The target was a type II toxin-antitoxin system HicA family toxin from Actinomycetes.

Target sequence: MVSEQSSRKVAKLLREAGWVPAADFVGSHRKWVSPQGRMMSIPEGHRMISPGVVRKIVKAIEENADDDI

Starting antibody Fv, numbered sequentially along each chain: VH: QVQLQQSGPGLVKPSQTLSLTCGISGDSVTNTSSLWNWLRQSPSRGLEWLGRTYYESKWQNDYAVSMKSRITINPDTSRNQFSLQLNSVTPEDTAVYYCARISTRVKSDDGKDIAVWGRGTLVTVSS VL: QSVLTQPPSASGTPGQRVTISCSGSSSNNLNNLFNWYQQVPGKPPKLLIYYNNKRPSGVSDRFSGSKSGTSASLAISGLQSEDEADYYCEAIETNTGERVFGGGTKLTVL

Backbone model:
């Protein structure tokens, strides 16, 4: 079970995992790219990100993780 | 040990569809830690990334912007392979085509199979 | 034209140190996590360096990589005849996830 999280906290988790955000938003979403090129669209324009979306982001980070970045 | 086996015709006529297949051994096309890529290489254009497929909750595709209107990459879970289809080819599509597996979990295999490339398939587009 | 610029050729003598540059720009929107590939004629590219400065298992420590801002450098020390190959840098375009390669550098060992 994972709770909702602020968009700022989610962005921090992504950066700490080596993900980089795209330059521009599309609506309330911005794409992030993993170190290996995997893309994910994040609802960063919302203050809070729902638990379901947080779970998908955490799973993506764990599946694309590299400890040495 | 991950290995990739490419197959498909080496000669395609202009306006037709280029179709290639990449068989996988030592990994599964459904492995969520693997990105399944197609690339090509020609003297005039160098190395070009074409696109990828990978599984995360559902099948995902990313395609090079320049190829988006003509390209399809599909997994085949029953045969443990993935394919490239490039529509409406011209002589400018003549190249050596590569499939490649890129791992997202570098540390877990001590860097052994981070990037594995097929041997390449020369595809000539000519009348 | 690649947005990552490499010199088309480089050369050195056995035992020397050679460097190969890879120049990008902030306007390219690359992730600046550079990978390097070695390609021996007739073979597919082989990963040599990943994430700027890491070596895969089995790659000699004669190969090292570095990054400065939007540019990268590959260094080969103790140059050997088998190092004669083409070398490509690569980074990822952050808006599309595309893998972007430099134009390649042909290294000749004299």
């Amino acid at each position: 079970m994972v709770s909702e999280q602020s968009s700022r906290k989610v962005a921090k988790l992504l950066r700490e995992a080596g993900w980089v955000p795209a330059a521009d938003f599309v609506g309330s979403h911005r794409k992030w790219v993993s170190p290996q090129g995997r893309m994910m669209s994040i609802p960063e324009g919302h203050r809070m990100i729902s638990p379901g979306v947080v779970r998908k982001i955490v799973k993506a980070i764990e599946e694309n993780a590299d400890d040495d970045i | 040990q991950v290995q990739l086996q490419q197959s498909g015709p080496g000669l395609v006529k202009p306006s037709q569809t280029l179709s290639l297949t990449c068989g996988i051994s030592g990994d599964s096309v459904t492995n969520t830690s693997s990105l399944w890529n197609w690339l090509r290489q020609s003297p005039s254009r160098g190395l070009e990334w074409l696109g990828r497929t990978y599984y995360e909750s559902k099948w995902q595709n990313d395609y090079a912007v320049s190829m988006k209107s003509r390209i399809t990459i599909n997994p085949d879970t029953s045969r443990n392979q993935f394919s490239l289809q490039l529509n409406s080819v011209t002589p400018e599509d003549t190249a050596v085509y590569y499939c490649a597996r890129i791992s997202t979990r570098v540390k877990s295999d001590d860097g052994k199979d981070i990037a594995v490339w097929g041997r390449g398939t020369l595809v000539t587009v000519s009348s | 034209q690649s947005v990552l610029t490499q010199p088309p050729s480089a050369s050195g003598t056995p035992g020397q140190r050679v460097t190969i540059s890879c120049s990008g720009s902030s306007s390219n929107n690359l992730n600046n996590l550079f990978n390097w590939y070695q390609q021996v004629p007739g073979k597919p590219p082989k990963l040599l360096i990943y994430y700027n400065n890491k070596r895969p298992s089995g790659v000699s420590d004669r190969f090292s990589g570095s990054k400065s801002g939007t540019s990268a450098s590959l260094a080969i020390s103790g140059l050997q005849s088998e190092d004669e190959a083409d070398y490509y840098c690569e980074a990822i375009e952050t808006n599309t996830g595309e893998r972007v390669f430099g134009g390649g550098t042909k290294l000749t060992v004299l």

All structures and binding outcomes here were computed, not measured.

The first mutant combined heavy-chain E56H with light-chain T94W. The glutamate had formed a salt bridge with target R38, and the threonine had rested against target V20 and V33. The variant showed greatly reduced predicted binding. It could not be placed reliably on the target, so no contacts explained the result, though tryptophan may have been too bulky.

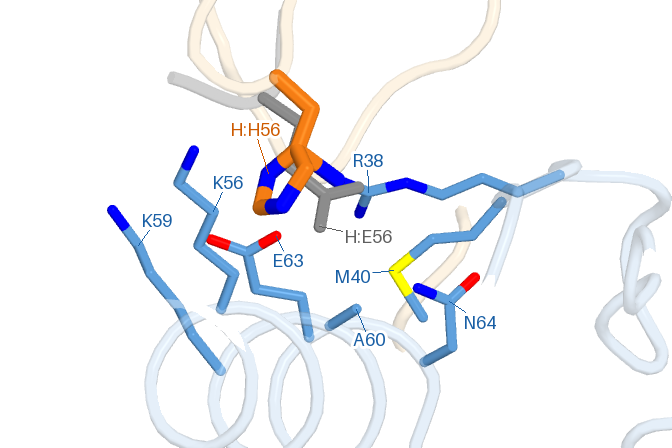
Heavy-chain E56H near target R38 and E63, with the old side chain gray, the new one orange and target residues blue. Each close-up shows one of several predicted models, with close polar atoms joined by dashes; some don't hold up in repeat predictions, and the text doesn't count them.

Heavy-chain I102S/S103N changed CDR-H3 residues that had only grazed target Q36. In the model, the pair appeared to leave the antibody worse at binding. The asparagine still grazed that glutamine, but the new serine had no stable partner, and light-chain I92 and R99 lost their contacts with it. The isoleucine may have helped shape the surrounding site.

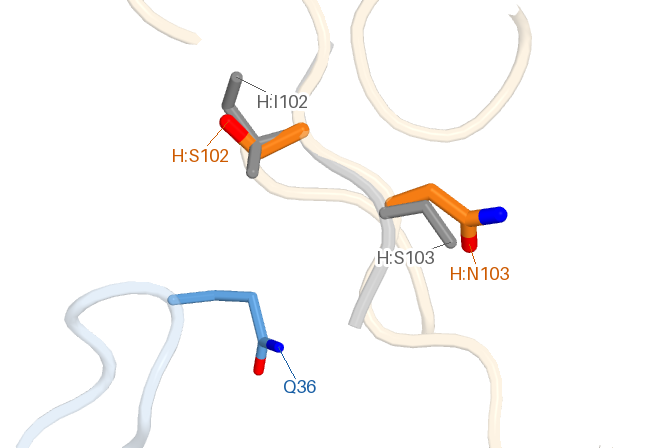
Heavy-chain I102S/S103N beside target Q36.

Heavy-chain I102W came with light-chain Y51D, in CDR-L2. The isoleucine had brushed target Q36, while the tyrosine had hydrogen-bonded to it and also lain against target P35, D66 and I69. The predicted outcome against the baseline was a loss. Tryptophan added no packing, and aspartate kept only the hydrogen bond. A negative charge probably suited the target's acidic tail poorly.

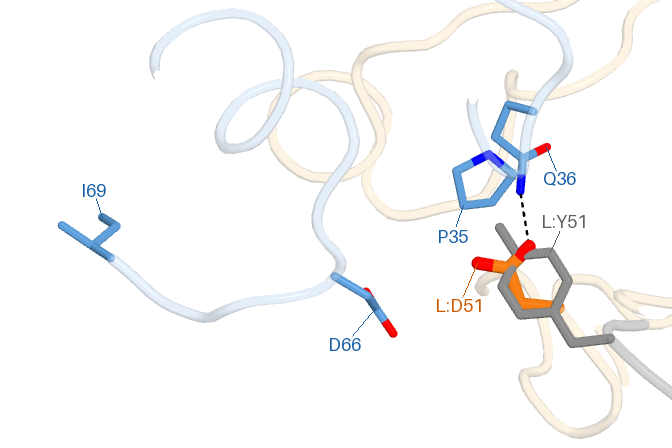
Light-chain Y51D among target P35, Q36, D66 and I69.

Heavy-chain T32V/E56T replaced a CDR-H1 threonine that had skimmed target E63 and the CDR-H2 glutamate paired with target R38. Modelled association was favored, and this mutant became the baseline. Valine packed against target E63, while threonine stayed against target R38 without a salt bridge. Hydrogen bonds appeared from the heavy-chain T104 backbone to target Q36 and from light-chain Y51 to target D66. A closer fit apparently outweighed the lost charge pair.

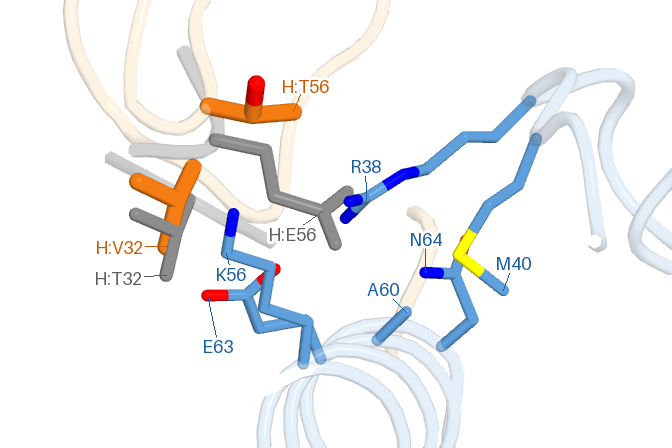
Heavy-chain T32V/E56T near target R38 and E63.

Light-chain L33I/Y51A altered a CDR-L1 leucine touching target P35 and the tyrosine now bonded to target Q36 and D66. The variant showed essentially unchanged predicted binding and was not kept. Isoleucine preserved the proline contact, whereas alanine made no lasting contact. Despite its many partners, the tyrosine seemed dispensable, unless isoleucine compensated.

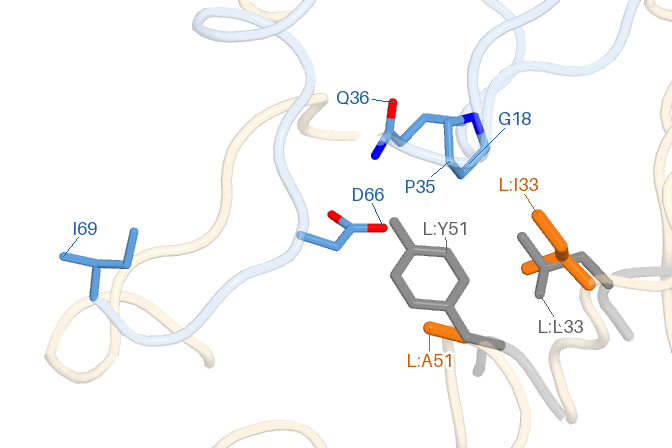
Light-chain L33I/Y51A near target P35, Q36 and D66.

Light-chain L33V/K54E shortened that same leucine and reversed the charge of a CDR-L2 lysine lying against target D68. These edits appeared to weaken modelled binding. Neither new residue held a contact, and light-chain Y50 and Y51 lost hydrogen bonds to the target. Valine was probably too short, and the acidic tail may have repelled glutamate.

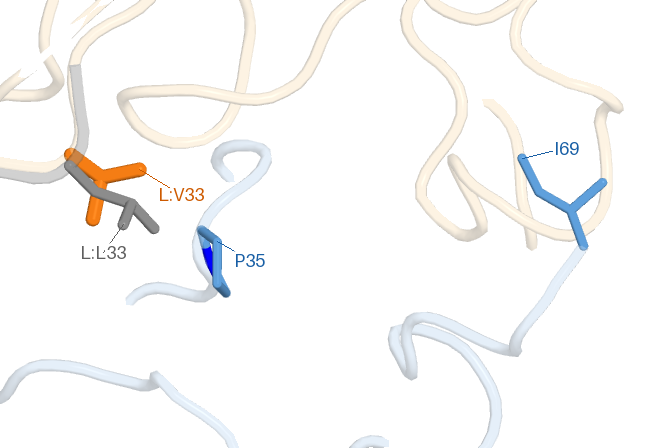
Light-chain L33V beside target P35 and I69.

Heavy-chain R105L accompanied light-chain R99D. The first arginine, in CDR-H3, had leaned on target E63; the second, in CDR-L3, had hydrogen-bonded to the backbone of target Q36. The computed outcome was a large loss. Leucine retained the packing, but aspartate lost the bond. Its inability to donate to a backbone carbonyl was a plausible cause, as was making the antibody more negative near an acidic surface.

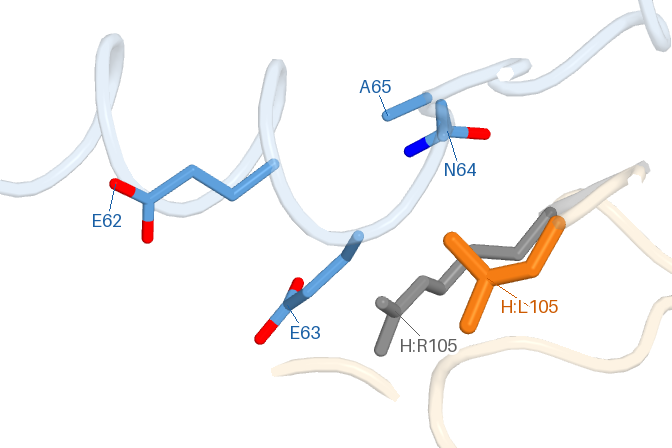
Heavy-chain R105L near target E62 through A65.

Heavy-chain S33D was paired with light-chain I92V. The serine had grazed target E63, and the CDR-L3 isoleucine had packed against target V33 and Q36. Predicted association was disfavored relative to the baseline. Both replacements made only glancing contact, suggesting that valine underfilled its space while aspartate brought like charges together.

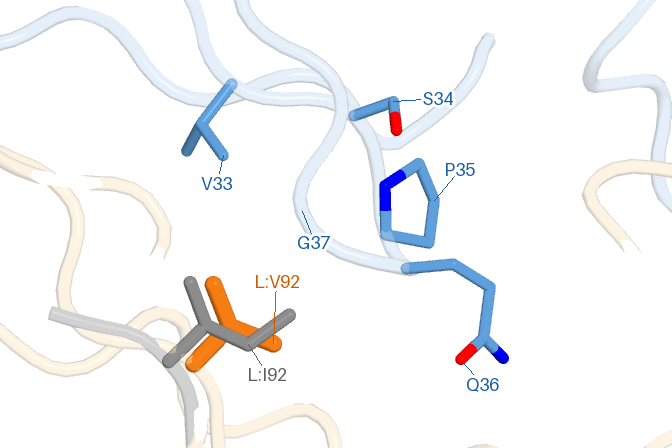
Light-chain I92V beside target V33 through G37.

Heavy-chain S33T/S108K changed the same serine near target E63 and a CDR-H3 serine with no regular partner. The variant showed improved predicted binding and became the baseline. Threonine packed against target E63, lysine approached target D67 and D68, and heavy-chain V106 gained backbone-to-backbone hydrogen bonds with target A65 and D67. The added methyl group and the complementary charge may both have helped.

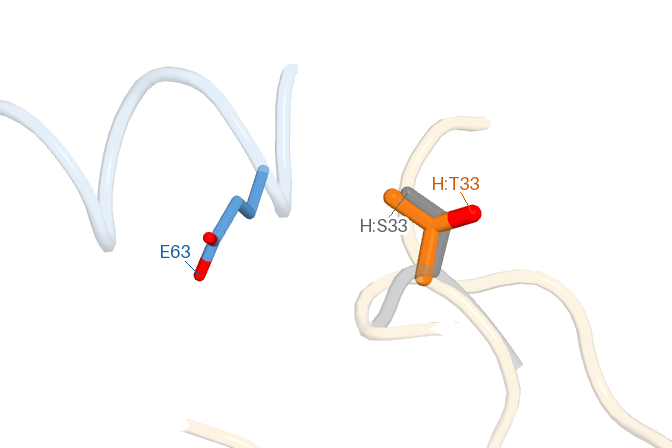
Heavy-chain S33T beside target E63.

Heavy-chain R52L/V106H replaced a CDR-H2 arginine bonded to the backbone of target G37 and the valine newly paired with the target's tail. In the model, the edits left the antibody worse at binding. It adopted a different pose, with leucine against target K12 and histidine just reaching target P35 and I69. Either original residue might have held the earlier orientation.

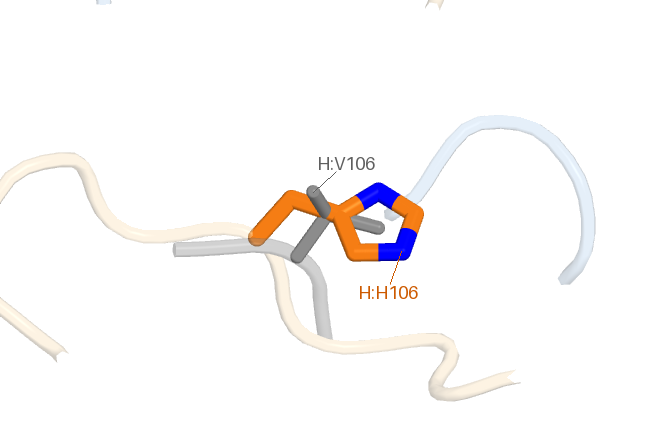
Heavy-chain V106H, with the baseline antibody superimposed on the mutant's pose.

Heavy-chain R52F/T104I replaced that arginine again, along with a CDR-H3 threonine that had bonded to the backbone of target E63 and touched target N64. Against the baseline, the predicted result was a large loss. Both new residues packed against the target, but neither side chain could donate the original hydrogen bond. Nonpolar contact was apparently a poor substitute.

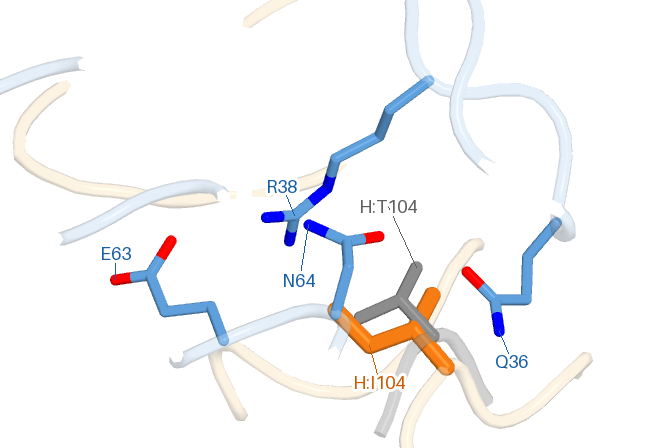
Heavy-chain T104I among target Q36, R38, E63 and N64.

Heavy-chain I102R/R105A changed an isoleucine now resting on target Q36 and an arginine now bonded to the backbone of target E62. Computed association was less favorable than the baseline's. The new arginine kept the packing, but alanine scarcely reached the target, and heavy-chain V106 lost its bond to target D67. Relocating the positive charge seemingly did not preserve the loop's fit.

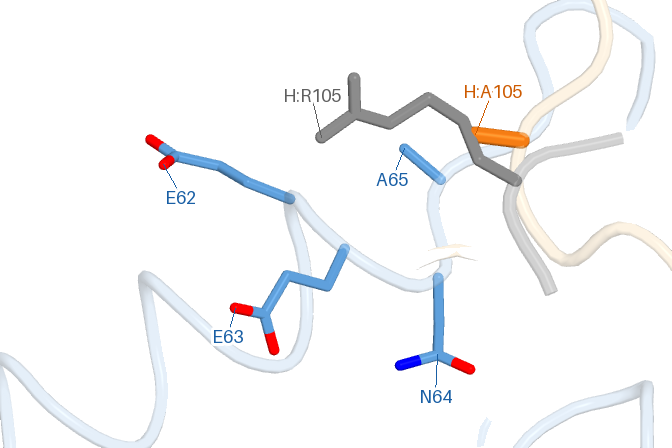
Heavy-chain R105A near target E62 through A65.

Light-chain I92L/G97E altered the isoleucine against target V33 and Q36 and a CDR-L3 glycine that had skimmed target V33, G37 and M39. The variant showed sharply reduced predicted binding. No dependable pose emerged, so crowding from altered branching or the added side chain remained only a guess.

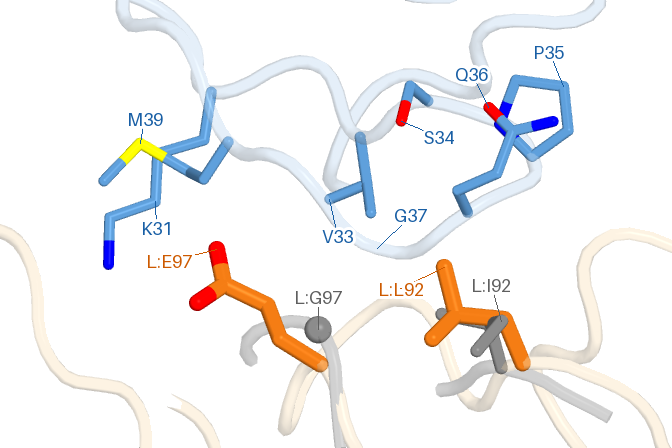
Light-chain I92L/G97E near target V33, Q36, G37 and M39.

Light-chain G97E returned with heavy-chain T104A, which removed the hydroxyl bonded to the backbone of target E63. The pair appeared to leave the modelled antibody far worse at binding. Glutamate packed against target V33 and M39 and formed a salt bridge with target K31, while alanine made only faint contact. The lost hydrogen bond or lost glycine flexibility may have outweighed those additions.

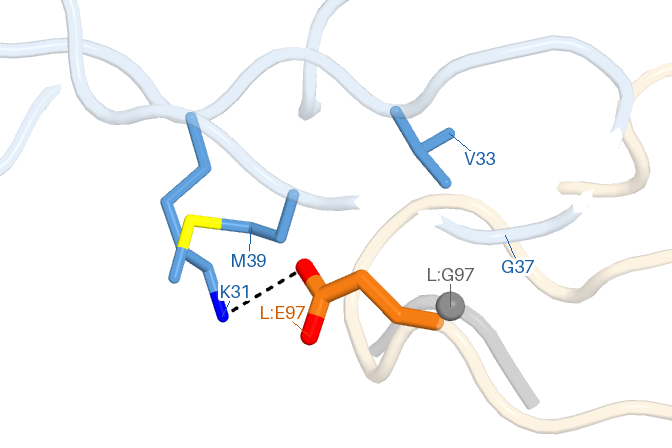
Light-chain G97E among target K31, V33, G37 and M39.

Heavy-chain T56D was combined with light-chain T94V. The former threonine had touched target R38, the latter target V20 and V33. The predicted outcome was a gain, and both edits were kept. Aspartate restored the salt bridge to target R38, despite lying near target E63, and valine extended the packing to target A22. Charge pairing and a better match to this nonpolar patch were both plausible contributors.

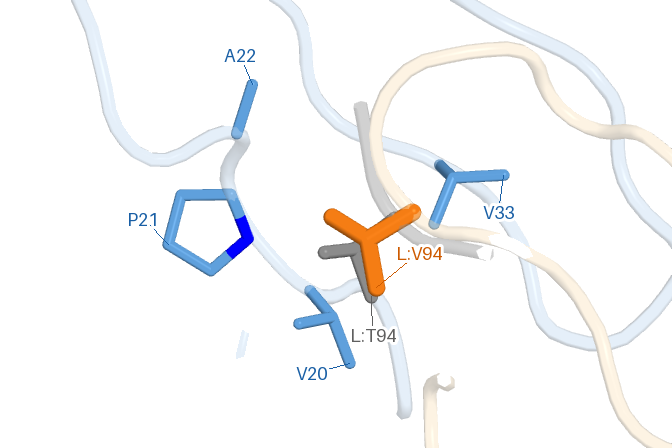
Light-chain T94V beside target V20, P21, A22 and V33.

The best design carried heavy-chain T32V/S33T/E56D/S108K and light-chain T94V, and was predicted to bind far better than the starting antibody.

Final sequences: VH: QVQLQQSGPGLVKPSQTLSLTCGISGDSVTNVTSLWNWLRQSPSRGLEWLGRTYYDSKWQNDYAVSMKSRITINPDTSRNQFSLQLNSVTPEDTAVYYCARISTRVKKDDGKDIAVWGRGTLVTVSS VL: QSVLTQPPSASGTPGQRVTISCSGSSSNNLNNLFNWYQQVPGKPPKLLIYYNNKRPSGVSDRFSGSKSGTSASLAISGLQSEDEADYYCEAIEVNTGERVFGGGTKLTVL

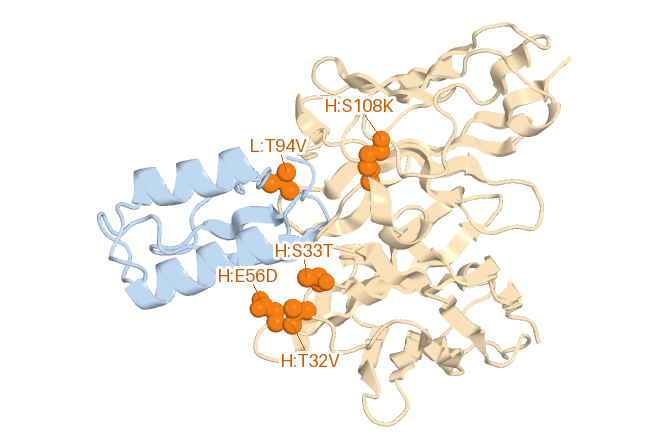
The final complex, with the target pale blue, the antibody pale orange and side chains differing from the start as orange spheres.

Because edits came in pairs, individual preferences remained inferences. The predictions favored hydrogen-bond donors facing the target backbone: heavy-chain R52 and light-chain R99 at target G37 and Q36, and heavy-chain T104 at target E63. They favored compact packing from heavy-chain V32, T33 and I102 and light-chain I92 and V94, with leucine or isoleucine at light-chain 33. The target's acidic tail suited heavy-chain R105 and K108 and light-chain K54, alongside backbone pairing by heavy-chain V106, while target R38 suited aspartate at heavy-chain 56. The predictions argued against removing those donors, placing acids near the tail, shortening light-chain L33 or I92, and adding tryptophan at light-chain 94 or glutamate at light-chain 97.